Interviewer: A tyrosine on a strand of our target, elongation factor P, offers its ring to a 66-residue minibinder with two helices.

The target is: MLSISDLKKGTVLKHSNEPFQVLSYSHSHMGRGGATVRVKVRGLISQTVLELSFKGNDKIDSADLARAKADYLYKDDHNAYFMEHDSYEQFSLPIEQVKDQLDFLKEGACVDVLIFEGKSVAISLPIKMEFDVEQTEPAVKGDTAQGSVTKSATLETGATIQVPIFVKTGDTIRVNTETREYVERVNN

The starting binder is: QEMTIEELKREIREVIRELKSFGSNKNPKSGGKGERERERMRLRPLLPELAAELQMLKAEEKEKKQ

Predicted complex (target, then binder):
């Protein structure tokens, strides 16, 4: 059972006997009567996107998910392909479901797979991952150190994030994969 | 020179291990950035090929055990 406080991006709930993953979350007030939480969710089997509403003390069914380790193998125009570590069972997920996560993956990268009733339905990335900086902008010309404390960097995976201006090409950095934010520089 | 299922599993695991080792600046003995990228470009095409072959052999073995 989940509560409203458990609803955040990435949380998986059970709705109509299907696992749905929260895509976004919003809060609204209904006067004195209390708050309503609205969540946009994606069905991990049907790919249906819905908006659900919950009130303060509603109990929310949790999805019974197993977790295993898998490696990302490759993608084509329609799917990304993975293989579980121990079983060597291969599975695929639609590109539109995982494309933001793929920004942080190279072939061979390890992910968690979420399994519902024996079916692999989603992947989960470690909240923090380390990447080499492939390219970064030079220090901003003009209104530099005081006006802009961050700059754009391209990671080895192709993803673009904002980093502090002291970060250089070739540095290894830790990134929060959920928020896409720089965490710290990691050096040898 | 057909590989067995167990040999294919071993080969896929080895390719993945090598890909992980060439993806880090922390391993100076893996050479420079150019050499690491060259090795990754050599290895990446192997995964779809090996994965497809493993799936084919597993399907054939399942039919024979029917």
């Amino acid at each position: 059972m989940l509560s409203i406080s458990d609803l955040k991006k990435g949380t998986v709930l059970k709705h109509s006997n299907e696992p749905f993953q929260v895509l976004s979350y919003s809060h609204s007030h209904m006067g004195r009567g209390g708050a309503t939480v609205r969540v946009k969710v994606r069905g991990l089997i049907s790919q249906t996107v819905l908006e659900l509403s919950f009130k303060g003390n509603d109990k929310i069914d949790s999805a019974d998910l197993a977790r295993a380790k898998a490696d990302y193998l490759y993608k084509d125009d329609h799917n990304a392909y993975f293989m579980e570590h121990d079983s060597y069972e291969q599975f695929s997920l639609p590109i539109e479901q995982v494309k933001d996560q793929l920004d942080f993956l190279k072939e061979g990268a390890c992910v968690d797979v979420l399994i519902f009733e024996g079916k692999s339905v989603a992947i989960s990335l470690p909240i923090k991952m380390e990447f080499d900086v492939e390219q970064t902008e030079p220090a901003v010309k003009g209104d530099t150190a005081q006006g802009s404390v961050t700059k754009s960097a391209t990671l080895e995976t192709g993803a673009t994030i904002q980093v502090p201006i002291f970060v250089k090409t070739g540095d290894t950095i830790r990134v929060n994969t959920e928020t896409r934010e720089y965490v710290e520089r990691v050096n040898n | 020179q057909e590989m067995t299922i167990e040999e294919l599993k071993r080969e896929i695991r080895e390719v993945i291990r090598e890909l992980k080792s060439f993806g880090s600046n922390k391993n100076p003995k893996s050479g420079g950035k150019g050499e690491r990228e060259r090795e990754r470009m050599r290895l990446r095409p192997l995964l779809p090929e090996l994965a497809a072959e493993l799936q084919m052999l597993k399907a054939e073995e399942k039919e024979k055990k029917q």

Designer: That is the target's Y88. Every structure and binding outcome here comes from a prediction model, with nothing measured. Mutations are always in the binder, and the partners they touch are the target's.

Interviewer: Trial 1 makes R13L, N25Y, R36Y and A51S. R13 in helix 1 hydrogen-bonds to Y88, and loop residue N25 to D132. In helix 2, R36 grazes D132 and A51's backbone bonds to Q90. Would these hurt binding?

Designer: Yes, they're predicted to hurt. No reliable pose emerges, so lost hydrogen bonds are only a possible cause.

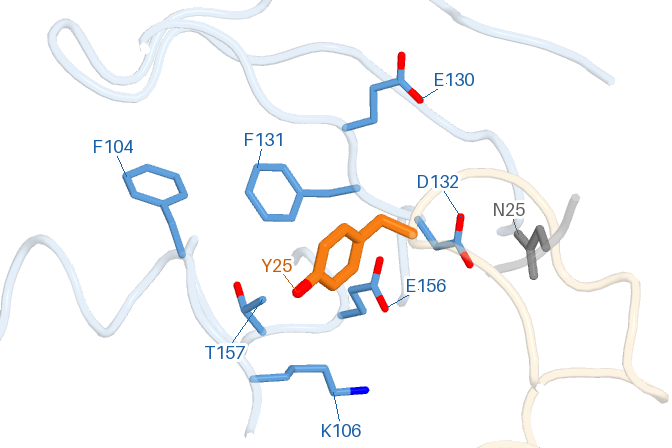
N25Y is overlaid on the earlier pose near D132 and E156, with the old side chain gray, the new orange and target residues blue. In every panel, a dashed line is a polar contact in that particular model; only those that persist from model to model count as bonds in the text.

Interviewer: Trial 2 makes L19N, K20I and R40N. L19 rests on E107, K20 salt-bridges D71, and R40 lies beside the similarly charged K106. Does this bind more or less avidly than the start?

Designer: Far less avidly, by prediction, with no dependable pose. Any relief of charge repulsion seems outweighed.

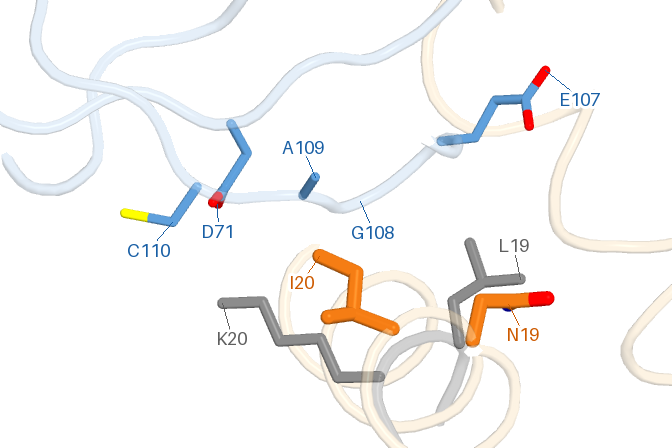
K20I and L19N are overlaid on the earlier pose near D71, E107 and G108.

Interviewer: Trial 3 makes K9A, K26Y and R40Y. K9 leans on Y88, K26 pairs with E130, and R40 meets K106. Is binding increased, decreased or unchanged?

Designer: Decreased, in the model. The placement is uncertain, but removing three positive charges may suit this acidic site poorly.

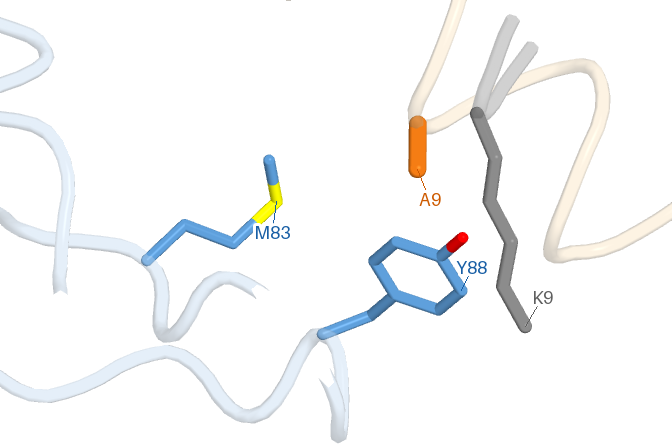
K9A is shown with M83 and Y88.

Interviewer: Trial 4 makes G23Q, N25P, A51P and K58R. G23 skims D132 and E156, N25 bonds to D132, A51 to Q90, and K58 to E89 and Y88's backbone. Would binding suffer?

Designer: No, it's predicted to improve, making this the running best. Q23 reaches K106 and E107's backbone, P25 rests on D132, and P51 covers L73 and M83. R58 pairs with E89 and bonds to S87's backbone. Added nonpolar contact may help, though no mutation earns individual credit.

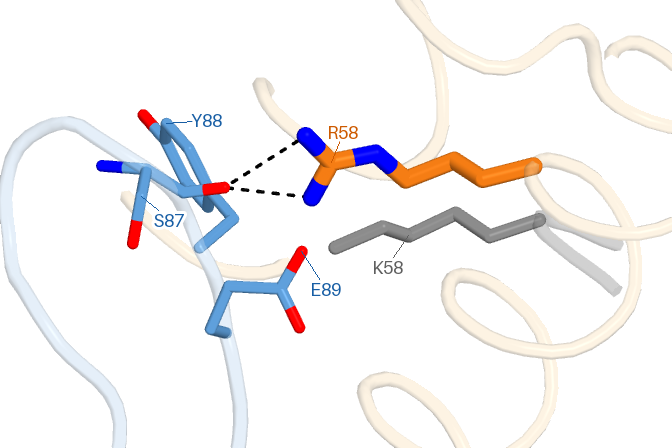
K58R is shown with S87, Y88 and E89.

Interviewer: Trial 5 makes L19W, R40L and L47Y. All three old residues touch E107, R40 through a salt bridge, and L47 also meets L73. More avid or less?

Designer: Much less, the model predicts, and it finds no convincing pose. Two bulky rings might crowd E107 just as it loses a charged partner.

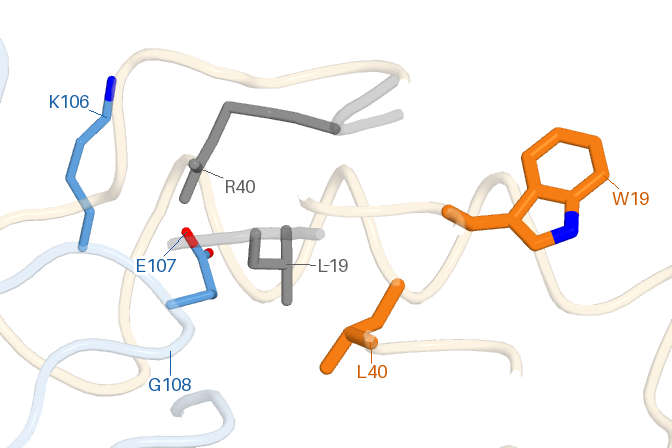
L19W and R40L are overlaid on the earlier pose near K106, E107 and G108.

Interviewer: Trial 6 makes I16L and Q55E. I16 touches D71 and G108, while Q55 has no lasting partner. How would you classify the effect?

Designer: Predicted binding is increased, and both mutations carry forward. L16 stays against D71, and E55 hydrogen-bonds to Q90, plausibly because carboxylates are good acceptors.

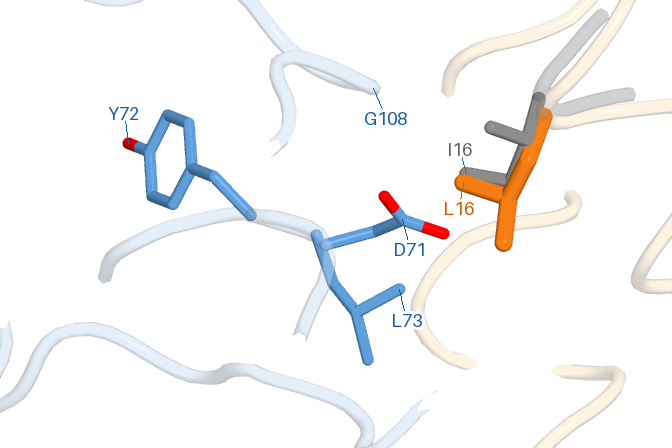
I16L is shown with D71, L73 and G108.

Interviewer: Trial 7 makes R13Q, E18Q, R44I and P51L. R13 bonds to Y88, E18 has no regular partner, R44 pairs with E107, and P51 covers L73 and M83. Would these hurt?

Designer: Yes, binding is expected to weaken. Q13 touches Y88, I44 touches E107, and L51 meets L73 and Q90. Trading a hydrogen bond and a salt bridge for simple packing may be the cost.

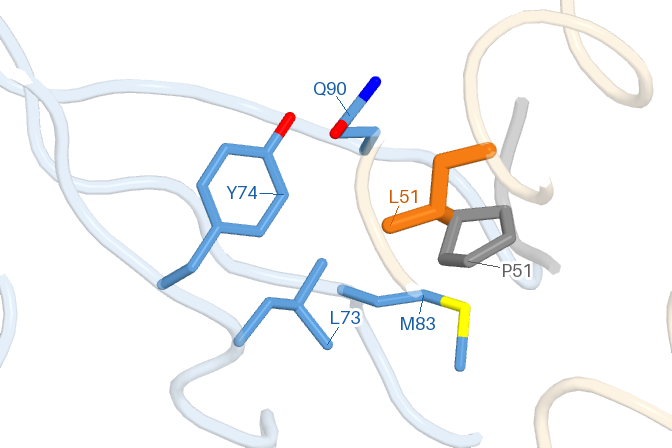
P51L is shown with L73, M83 and Q90.

Interviewer: Trial 8 makes P51A, E55L and R58Y along helix 2. P51 covers L73 and M83, E55 bonds to Q90, and R58 holds S87, Y88 and E89. Tighter or looser?

Designer: Far looser, as modelled. A51 and L55 both contact Q90, but Y58 only brushes S87 and Y88. Losing arginine's polar network probably contributes.

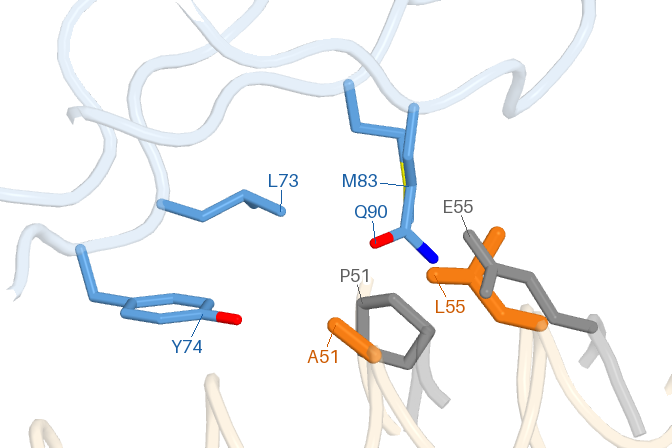
P51A and E55L are shown with L73, M83 and Q90.

Interviewer: Trial 9 makes K33L, R40A and R58Q. K33 salt-bridges E134, R40 meets K106, and R58 pairs with E89. Classify the effect on binding.

Designer: Greatly decreased, by prediction. None of the replacements keeps a steady contact, suggesting that the long, positive side chains supply useful reach and charge.

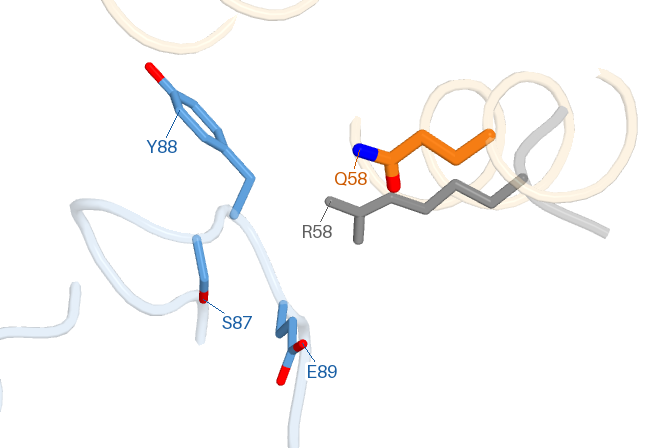
R58Q is shown with S87, Y88 and E89.

Interviewer: Trial 10 makes K9I, R13Y, R40H and P48Y. K9 and R13 engage Y88, R40 meets K106, and P48 rests on Y74. Would these weaken the grip?

Designer: Yes, the predicted loss is large. I9 and Y48 keep those partners, Y13 spreads over M83, H85 and Y88, and H40 bonds to E107. But the binder's L19, K20 and K33 lose packing, so local gains may compromise the wider fit.

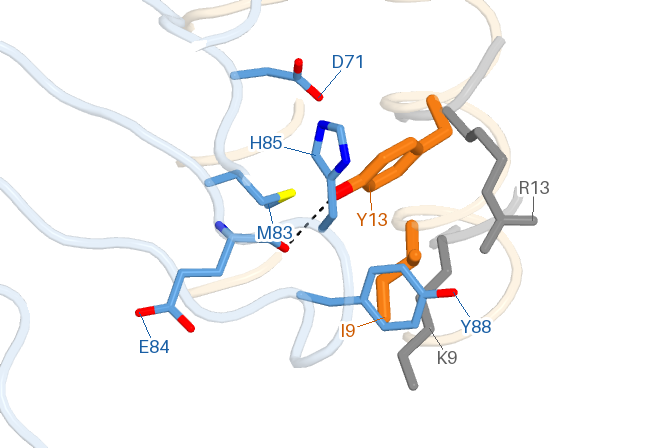
R13Y and K9I are shown with M83, H85 and Y88.

Interviewer: Trial 11 makes L19E, R40W and R44N. L19 and R44 contact E107, and R40 touches K106. More avid or less than the running best?

Designer: Far less, the model says, with no trustworthy pose. Adding an acid near E107 while removing two arginines could create repulsion.

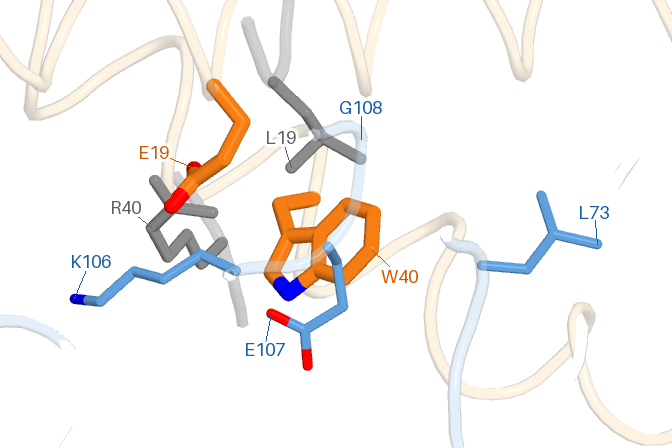
R40W and L19E are overlaid on the earlier pose near K106 and E107.

Interviewer: Trial 12 makes I12F, Q23E, L54M and E55N. I12 touches M83, Q23 holds K106 and E107's backbone, L54 grazes M83 and Y88, and E55 bonds to Q90. Increased, decreased or unchanged?

Designer: Computed binding is sharply decreased. F12 and M54 meet M83 and N55 keeps Q90, but E23 loses the backbone bond, perhaps because glutamate cannot donate one. The binder's K20 also releases D71.

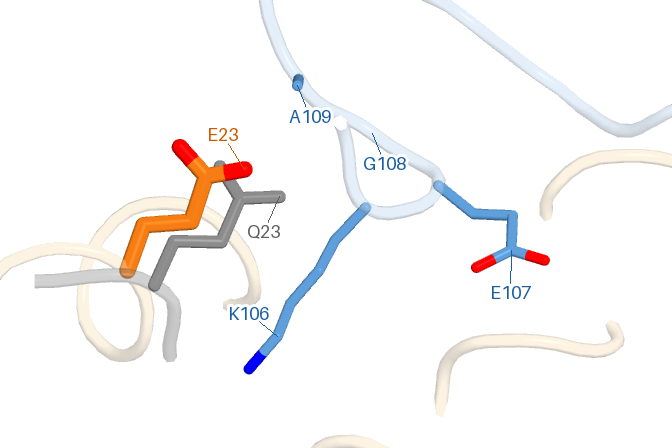
Q23E is shown with K106 and E107.

Interviewer: Trial 13 makes K9R, P25K, L47T and L54I. K9 leans on Y88, P25 on D132 and T172, and L47 on L73 and E107, while L54 skims M83 and Y88. Would these hurt?

Designer: Yes, badly, by prediction. The pose is unresolved, though a small, polar threonine might cover L73 poorly.

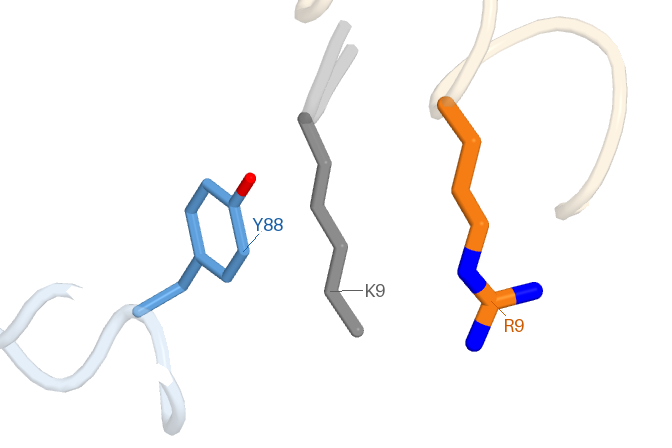
K9R is overlaid on the earlier pose beside Y88.

Interviewer: Trial 14 makes E14I, G31R, K33L and R40A. E14 and G31 lack steady partners, K33 pairs with E134, and R40 meets K106. Stronger or weaker?

Designer: Weaker, in the model. L33 only grazes D132 and E134, and the others hold nothing. The binder's K26 regains E130, which may partly offset the missing salt bridge.

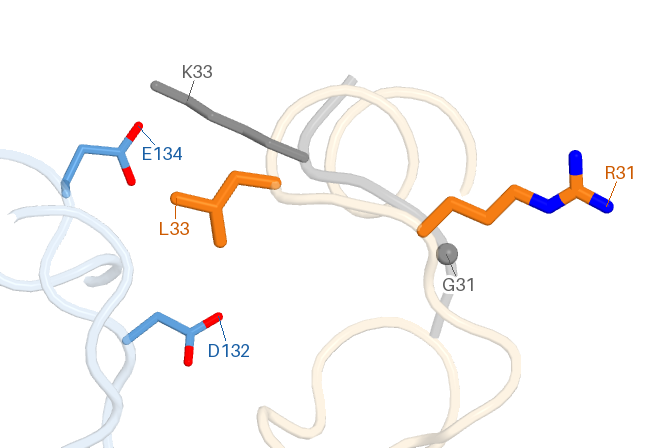
K33L and G31R are shown with D132 and E134.

Interviewer: Trial 15 makes I12F, L47A, L54M and E55V. I12 touches M83, L47 covers L73 and E107, L54 brushes M83 and Y88, and E55 bonds to Q90. Which way does binding move?

Designer: Steeply down, as predicted, without a credible pose. I12F and L54M have now fared badly together twice, possibly by crowding M83, but other mutations accompany them both times.

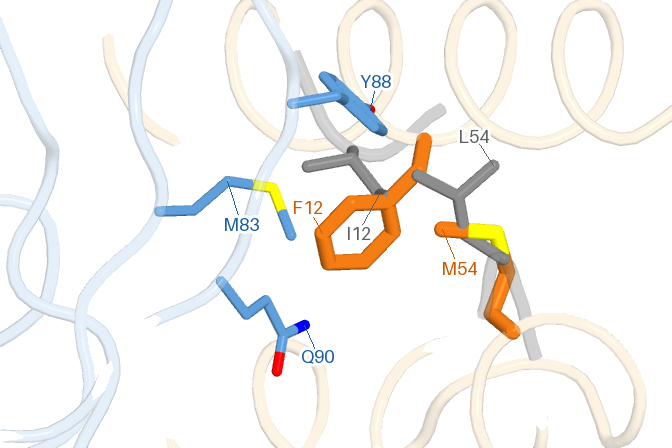
I12F and L54M are shown with M83, Y88 and Q90.

Interviewer: Trial 16 makes K20L, P48I, P51L and E53Q. K20 salt-bridges D71, P48 touches Y74, P51 covers L73 and M83, and E53 has no steady partner. Would binding suffer?

Designer: No, it's expected to improve, and this becomes the running best. The pose shifts, with L20 against K106, G108 and A109, I48 on Y74, L51 on L73 and Q90, and Q53 free. Broader packing may repay the lost salt bridge. P51L also appears in trial 7, so the accompanying mutations seem to matter.

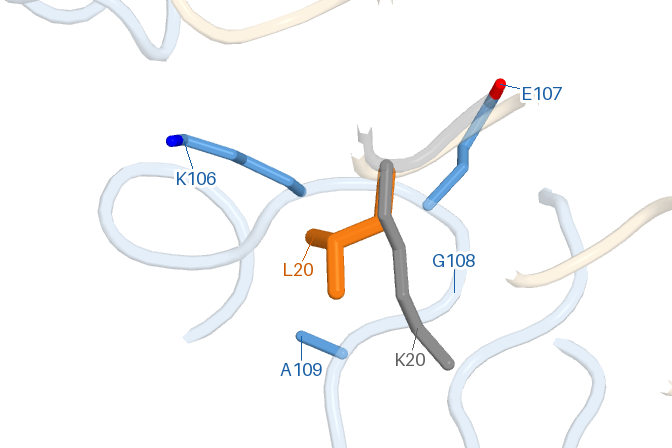
K20L is shown near K106, G108 and A109, with the old binder overlaid on the new pose.

Interviewer: Trial 17 makes G31M in the loop, plus M41E and K64R in helix 2. None of these positions steadily touches the target. More avid or less?

Designer: More avid, by prediction, so all three stay. They still lack partners, and direct contacts don't explain the gain. Elsewhere, the binder's L19 and L20 engage E107, and its K33 settles against E134.

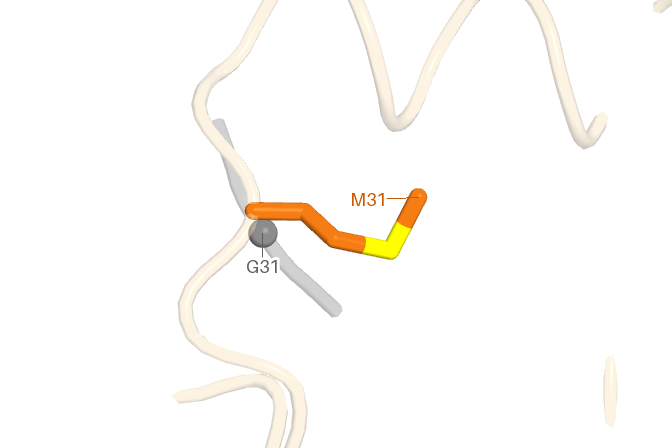
G31M is shown with no target residue near enough to draw.

Interviewer: Which design is best overall?

Designer: The one from trial 17, which also carries the changes from trials 4, 6 and 16. It has a confidently modelled interface and is predicted to bind far better than the start.

Its sequence is: QEMTIEELKREIREVLRELLSFQSPKNPKSMGKGERERERERLRPLLIELLAQLEMLRAEEKERKQ

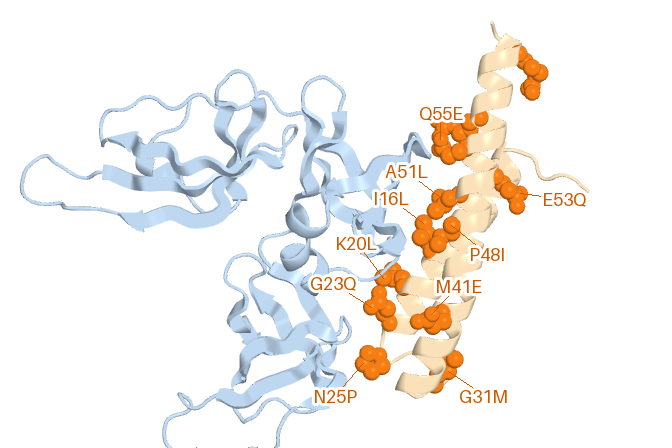
The whole final complex shows the target pale blue, the binder pale orange and side chains differing from the start as orange spheres.

Interviewer: What does this target want from a binder?

Designer: The predictions favor an aliphatic center, with binder I12 on M83, L16, L47 and L51 on L73, I48 on Y74, and L19 and L20 along K106 to A109. Around it they favor positive side chains facing target acids: R13 at D71, K26 at D132, K33 and R36 at E134, R40 and R44 at E107, and R58 at E89. Binder K9, R13, L54 and R58 surround Y88, while Q23 hydrogen-bonds to E107's backbone and E55 to Q90.

They disfavor stripping those arginines or putting aromatic rings into the interface, and every variant replacing binder L19, R40 or L47 fares worse. Because mutations always come in groups, each positional preference remains an inference.